Scientist: The target is a putative acetyltransferase from Alkalimonas.

Target sequence: MIRKATQDDFAELSELWLRASCQAHPFIAEDFWQQQQMAMQHNYLPLARNYVYQAAPASPIAGFASVVQHKLAALFVAPEQQGQGIGWTLLTHVTQLQPLLELDVFEQNLDALRFYYRFGCRLKERGLHPETQAWQLTLVYP

Starting minibinder: MDETIESLAEGALPFTPEQRELLAEYLQEVRDRRGEDAFASVLALMMNGQFNPEFLEEWKRRKQ

Structure prediction before any mutation:
């Protein structure tokens, strides 16, 4: 079940984000992510439209997607819930609400690229993003 | 300076205080000169921990 998040969810979303980020980046100190948890809860999430996946109303949130303007800014699934199609389900929901969705992916992130291409995203452009100092692909859906 | 932008910069605790000041200036310039879509792209980088603070030092040098 997918629903729009309210501000009461943001603490739980920031905790999920922390766990997922630490799992995805084992060579980055956990403190790097912990220092940003309050900013995620209080500054970043309020600026986005956030959609959450929950198995039932009392169940923990298993994943969320964040959209800012027409950009998919975040798609996170709890580490213990990964591999169950939750990311696909969230992306399906978001694309049904948006006439156009864009996202950026590091060109070296082959798993993410495979996921988004399999979903039906198309390459819009390749560019060096000065803020990351890395090459990224901008994908668009549809 | 936009209060939203000041809050975003203050929350970037892994950055040095000087880098946070530069971040606020950068975000304001992005929003003012490149628009809301560009601002959303930078916010997405921040939400994913992907913004490289060393970029701000290069950007500062180019400003004069």
């Amino acid at each position: 079940m997918i629903r729009k998040a309210t501000q009461d969810d943001f603490a739980e979303l920031s905790e999920l984000w922390l766990r997922a980020s630490c799992q995805a980046h084992p060579f980055i100190a956990e403190d790097f992510w912990q220092q940003q948890q309050m900013a995620m809860q209080h500054n970043y999430l309020p600026l986005a439209r956030n959609y959450v996946y929950q198995a039932a109303p009392a169940s923990p949130i298993a994943g969320f997607a964040s959209v800012v303007q027409h950009k998919l800014a975040a798609l996170f699934v709890a580490p213990e819930q990964q591999g169950q199609g939750i990311g696909w389900t969230l992306l399906t929901h978001v694309t049904q609400l948006q006439p156009l969705l864009e996202l950026d992916v590091f060109e070296q992130n082959l798993d993410a690229l495979r996921f988004y291409y399999r979903f039906g995203c198309r390459l819009k452009e390749r560019g060096l993003h000065p803020e990351t100092q890395a090459w990224q692909l901008t994908l668009v859906y549809p | 300076m936009d209060e939203t932008i000041e809050s975003l910069a203050e929350g970037a605790l892994p950055f040095t205080p000087e880098q946070r000041e530069l971040l606020a200036e950068y975000l304001q310039e992005v929003r003012d000169r490149r628009g809301e879509d560009a601002f959303a792209s930078v916010l997405a980088l921040m939400m994913n921990g992907q913004f490289n603070p060393e970029f701000l030092e290069e950007w500062k040098r180019r400003k004069q």

Colleague: Every structure and binding outcome here comes from computation rather than experiment.

Scientist: Is the binder mutation R33E favourable for binding?

Colleague: It's predicted to be neutral, so the starting design remains the baseline. Neither arginine nor glutamate at this helix 2 position steadily contacts the target, which probably explains the tolerance, although binder D37 loses its hydrogen bond to target H70.

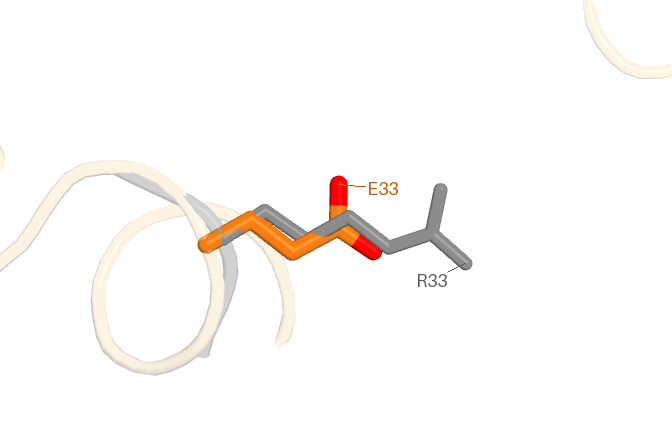
R33E, with the old side chain gray and the new one orange; target residues, blue in other close-ups, are too distant to be drawn. Throughout, dashed lines are the polar contacts of just the one model drawn; the text goes by what most predictions agree on, which may be fewer bonds.

Scientist: Assume A40D is introduced. Is binding predicted to drop?

Colleague: Yes, it's predicted to drop. The helix 3 alanine rests against target V68 and Q69, whereas aspartate only grazes them and target K71. A charged group is probably costly beside the nonpolar valine.

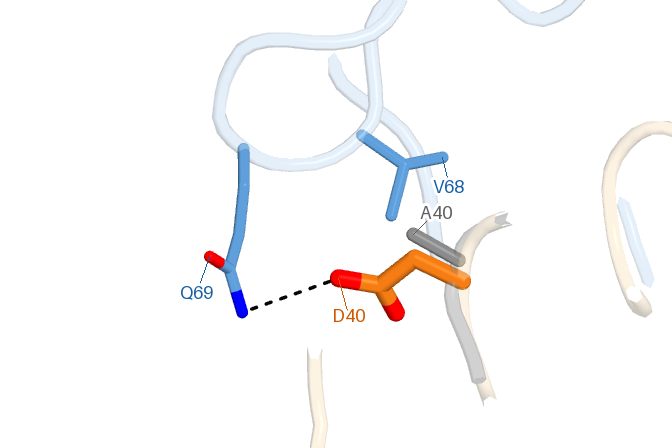
A40D beside target V68 and Q69.

Scientist: Does G49L weaken or strengthen the binder's grip?

Colleague: It weakens the predicted grip. The loop glycine skims target F32 and W33; leucine presses against both, plus target W17 and Q36, while binder L43 loses contact with target Y44. Despite the added contacts, the loop may need glycine's small size or backbone freedom.

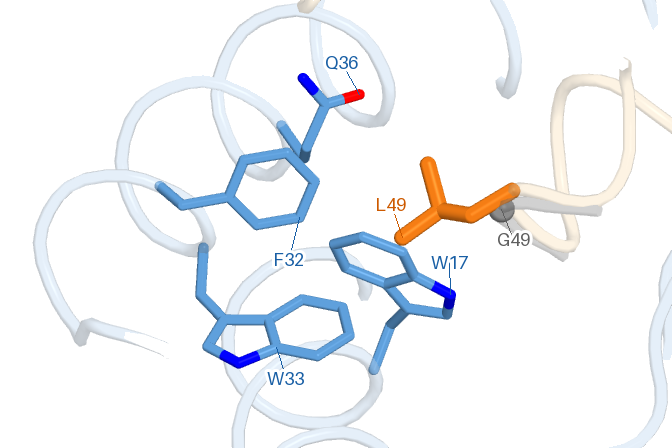
G49L with target W17, F32, W33 and Q36.

Scientist: Is L8I a favourable change?

Colleague: Yes, it's predicted to be favourable, and this variant becomes the baseline. In helix 1, leucine contacts target N43, Y44 and L47, while isoleucine keeps only Y44. The contacts don't explain the gain.

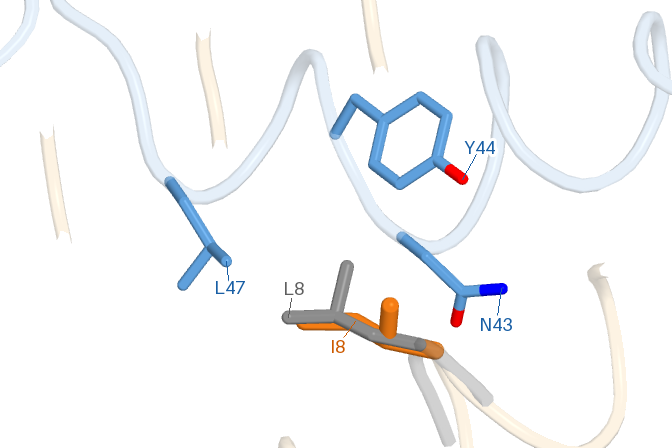
L8I with target N43, Y44 and L47.

Scientist: Suppose I8L, L13A, L23F and Q50E come together. Does binding drop?

Colleague: No, it's predicted to rise, and all are carried forward. The restored leucine regains target N43 and L47. Binder A13 settles against target Q35, which leucine only brushed from that loop position. Binder E50, like the glutamine before it, lies against target F106, and binder position 23 in helix 2 still makes no steady contact. No single mutation can take the credit.

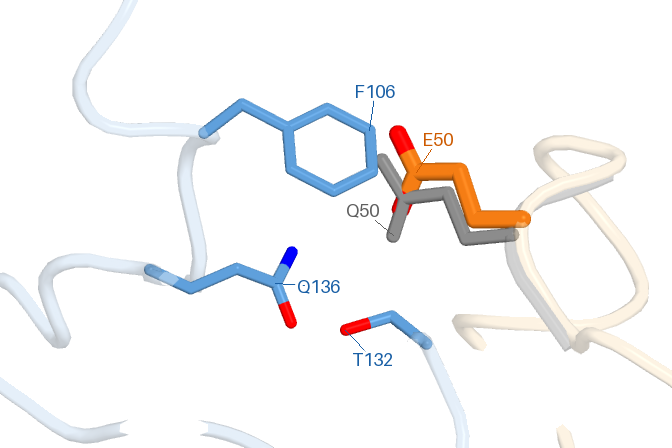
Q50E with target F106, T132 and Q136.

Scientist: Does M47F loosen or tighten the grip?

Colleague: Neither, the predicted grip is essentially unchanged, so methionine stays. Both helix 3 residues contact target M40 and Y44 and hydrogen-bond through their backbone to target W17. Phenylalanine also reaches target L45, S66, A73 and A74, suggesting that this largely nonpolar pocket has room for a ring without rewarding it.

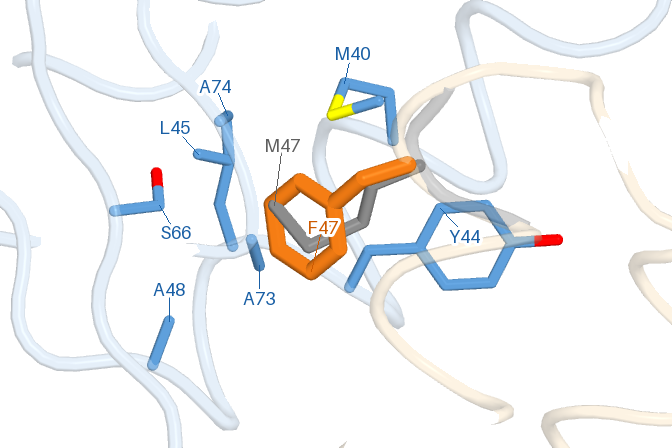
M47F among target M40, Y44, L45, S66, A73 and A74.

Scientist: Would Y26W be favourable?

Colleague: No, it's predicted to be unfavourable. Tryptophan still lies against target E131 from helix 2, but loses tyrosine's hydrogen bond to it. The hydroxyl appears better placed to engage that glutamate.

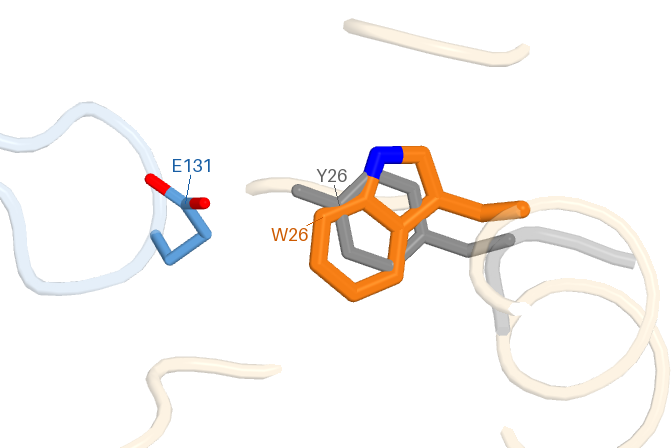
Y26W beside target E131.

Scientist: If V42N is introduced, is binding expected to fall?

Colleague: Yes, it's expected to fall sharply. The helix 3 valine only brushes target E131, yet the variant cannot be reliably placed on the target. Asparagine may disturb the binder's own helix or packing, but the contacts don't settle that.

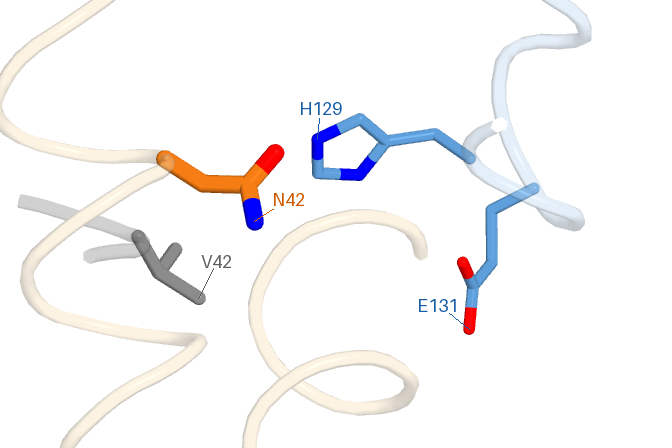
V42N with target H129 and E131.

Scientist: Do P14E, Y26G, E36R and A44M together weaken or strengthen the grip?

Colleague: They greatly weaken the predicted grip, leaving no dependable binding arrangement. In the baseline, the loop proline meets target F32 and Q36, and the tyrosine hydrogen-bonds to target E131. In helix 3, the glutamate meets target Q69, and the alanine target K71 and A73. Lost bonding or crowding could contribute, but the effects can't be separated.

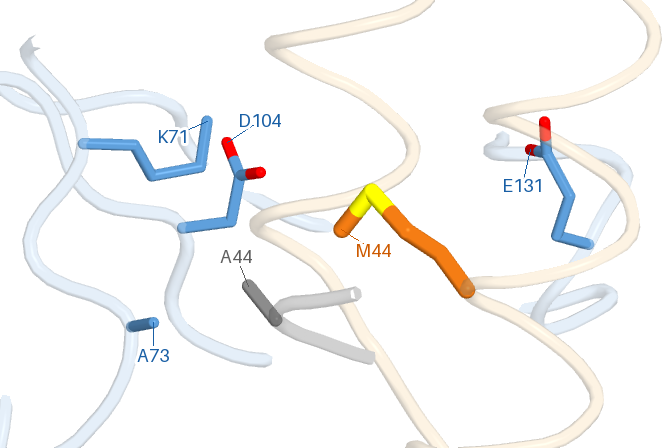
A44M laid onto the baseline pose, with target K71, A73, D104 and E131.

Scientist: Is combining P14K, L45I, M47L and F51N favourable?

Colleague: No, it's predicted to be strongly unfavourable, and the new contacts are too uncertain to read. The mutations replace the proline beside target F32, the methionine beside target M40 and Y44, and the helix 3 leucine and loop phenylalanine against target E131. Nonpolar fit may suffer in several places at once.

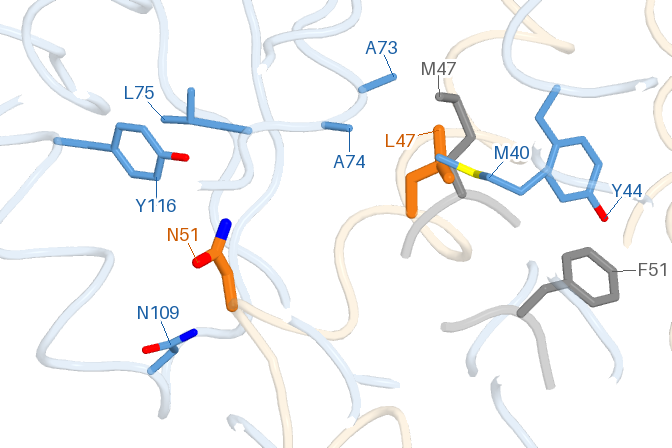
M47L and F51N, with target residues including M40, Y44, A73 and A74.

Scientist: Assume M47R alone. Is binding predicted to drop?

Colleague: Yes, it's predicted to drop steeply. The binder sits differently, and arginine finds no steady contact to replace methionine's with target W17, M40 and Y44. Since phenylalanine is tolerated, burying a charge is a likelier problem than bulk.

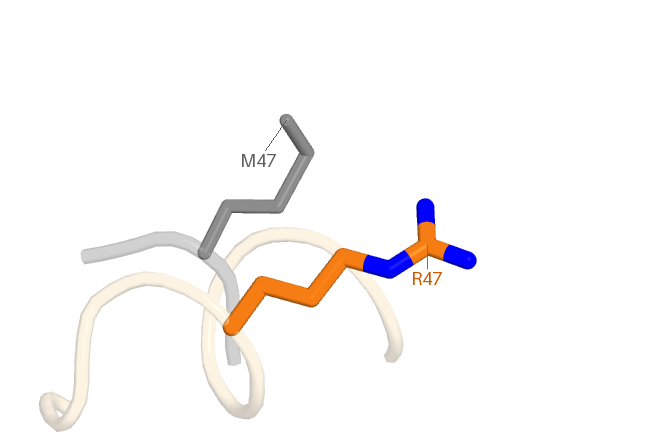
M47R with the old binder laid onto the new pose and no target residue close enough to draw.

Scientist: Does M46L weaken or strengthen the hold?

Colleague: It weakens the modelled hold. Both side chains reach target Y44 from helix 3; elsewhere, binder S7 gains hydrogen bonding to target N43 and binder A44 loses target K71. These contacts give no clear cause, though flexible methionine may fit the ring better than branched leucine.

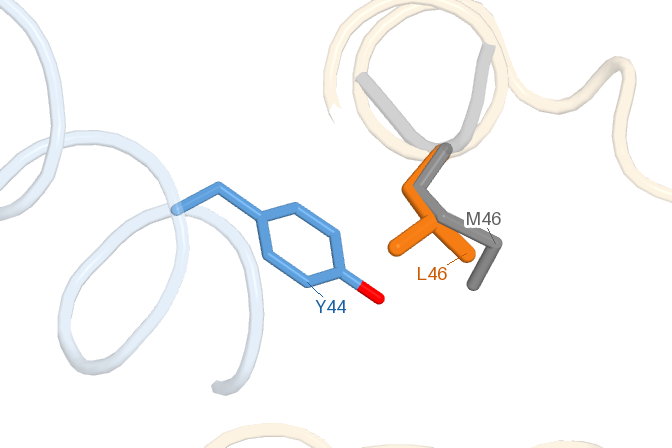
M46L beside target Y44.

Scientist: Is A13D a favourable mutation?

Colleague: No, it's predicted to be very unfavourable. Aspartate loses alanine's contact with target Q35, and the binder shifts, separating its T4 from target L47 and its L8 from target N43 and Y44. A charge in this loop may unsettle how helix 1 docks.

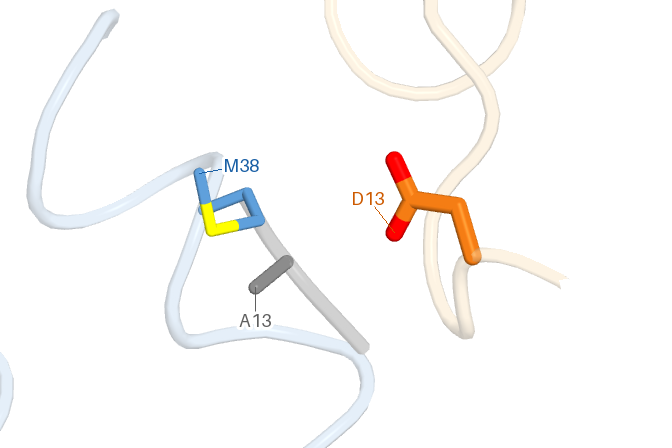
A13D with target M38, the old binder laid onto the new pose.

Scientist: With A13M instead, does binding fall?

Colleague: No, it's predicted to stay level, and the baseline keeps alanine. Methionine preserves the contact with target Q35, so side-chain size seems to matter little here.

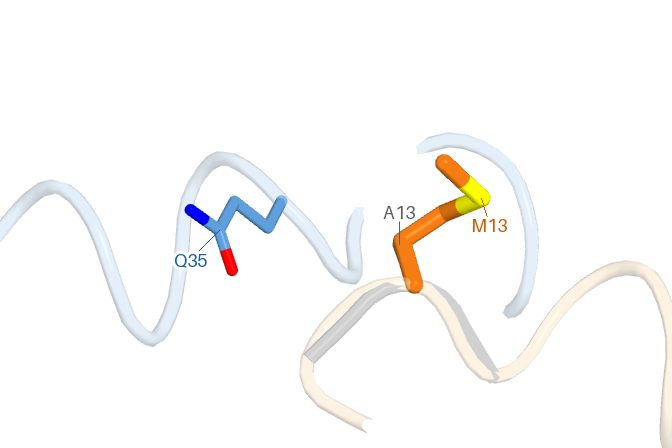
A13M beside target Q35.

Scientist: Does F51Y loosen or tighten the grip?

Colleague: It greatly loosens the predicted grip. Phenylalanine rests against target E131, while tyrosine gives that up and hydrogen-bonds to target Q36. The added hydroxyl apparently redirects the ring, at a cost the new bond doesn't repay.

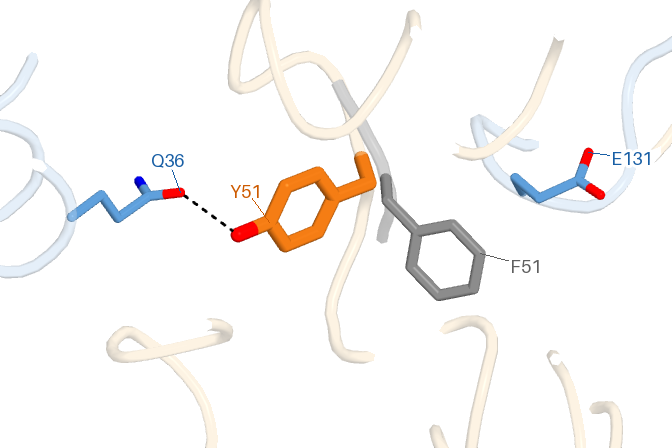
F51Y with target Q36 and E131.

Scientist: Are L8A, R34L, F51I and N52K favourable together?

Colleague: No, they're predicted to be highly unfavourable, and the binder shifts. Alanine loses target N43, Y44 and L47, and R34L removes a salt bridge from helix 2 to target E131. In the loop, isoleucine still touches target E131, but lysine merely grazes target F32, losing asparagine's backbone hydrogen bond to target E131 and its bond to target Q133. Any of these changes could matter.

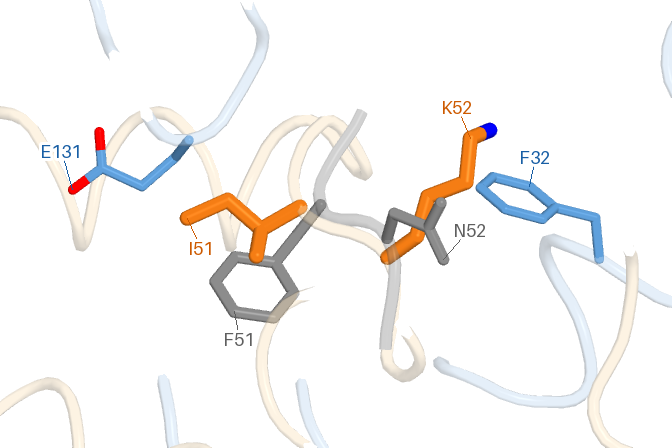
N52K and F51I with target F32 and E131, the old binder laid onto the new pose.

Scientist: Suppose G11A is introduced. Is binding predicted to drop?

Colleague: No, it's predicted to rise, making this the baseline. Glycine scarcely reaches target A39 and N43, whereas alanine nestles against both, and binder P14 regains target Q35. The methyl group probably fills a small gap and may also steady helix 1.

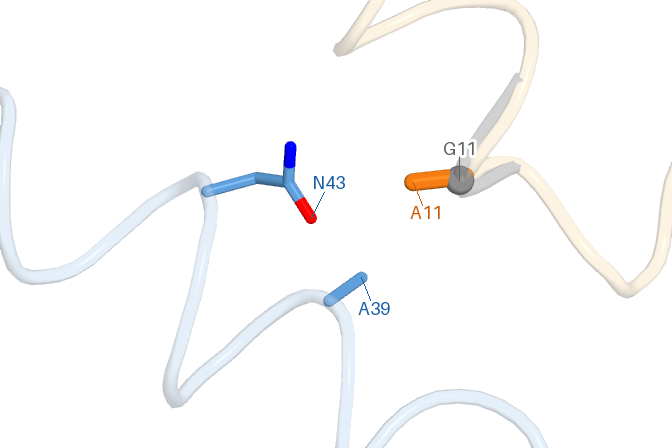
G11A beside target A39 and N43.

Scientist: Do D37E, M46Y, F51Y and F55M weaken or strengthen the grip?

Colleague: They severely weaken the predicted grip, with no trustworthy placement of the binder. Beforehand, the helix 3 aspartate skims target Q69 and H70, the methionine meets target Y44, and both phenylalanines meet target E131, with binder F55 in helix 4 also touching target P130. F51Y is harmful alone in the previous baseline and may contribute, but the others aren't isolated.

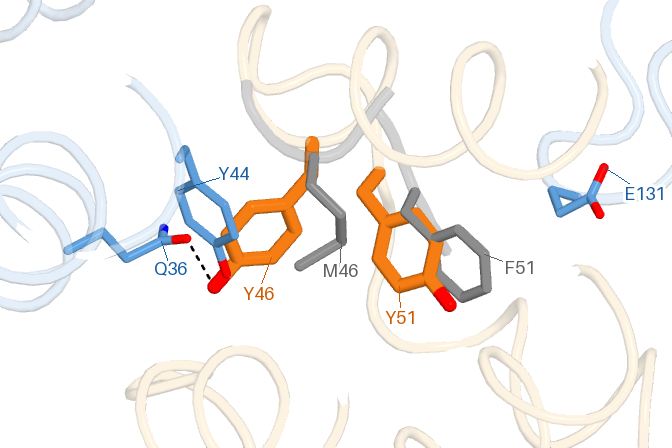
M46Y and F51Y with target Q36, Y44 and E131.

Scientist: Which design is best overall?

Colleague: The one carrying G11A, L13A, L23F and Q50E, with L8 restored. It's predicted to bind far better than the start, and its interface is modelled with confidence.

Final sequence: MDETIESLAEAAAPFTPEQRELFAEYLQEVRDRRGEDAFASVLALMMNGEFNPEFLEEWKRRKQ

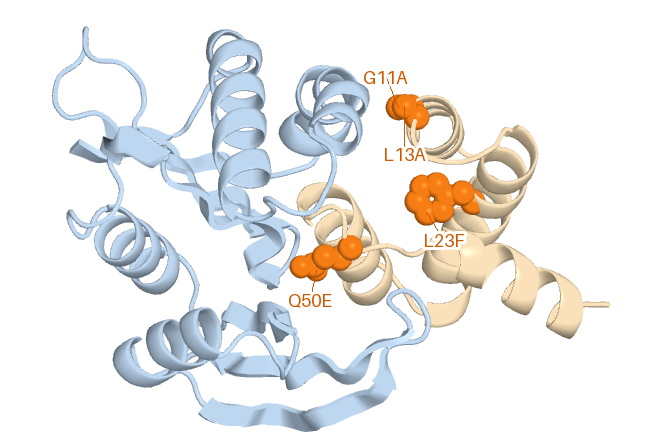
The final complex, with the target pale blue, the binder pale orange and side chains that differ from the start as orange spheres.

Scientist: What does this target want from a binder?

Colleague: The predictions favour nonpolar side chains around target M40, Y44 and L47: leucine or isoleucine at binder position 8, leucine at 43, methionine at 46, and methionine or phenylalanine at 47. Alanine suits the close approaches at binder positions 11 and 40, and alanine or methionine suits 13.

Around target E131, they favour keeping the binder's Y26 hydrogen bond and F51 ring. The binder's R34 salt bridge, N52 backbone bond, and L45 and F55 contacts converge on the same glutamate, though no variant tests them individually.

On the binder, the predictions argue against aspartate at 13 or 40, asparagine at 42, arginine at 47 and leucine in place of G49. Even the conservative Y26W, M46L and F51Y lower predicted binding, so neither similar chemistry nor added contacts assure a better fit.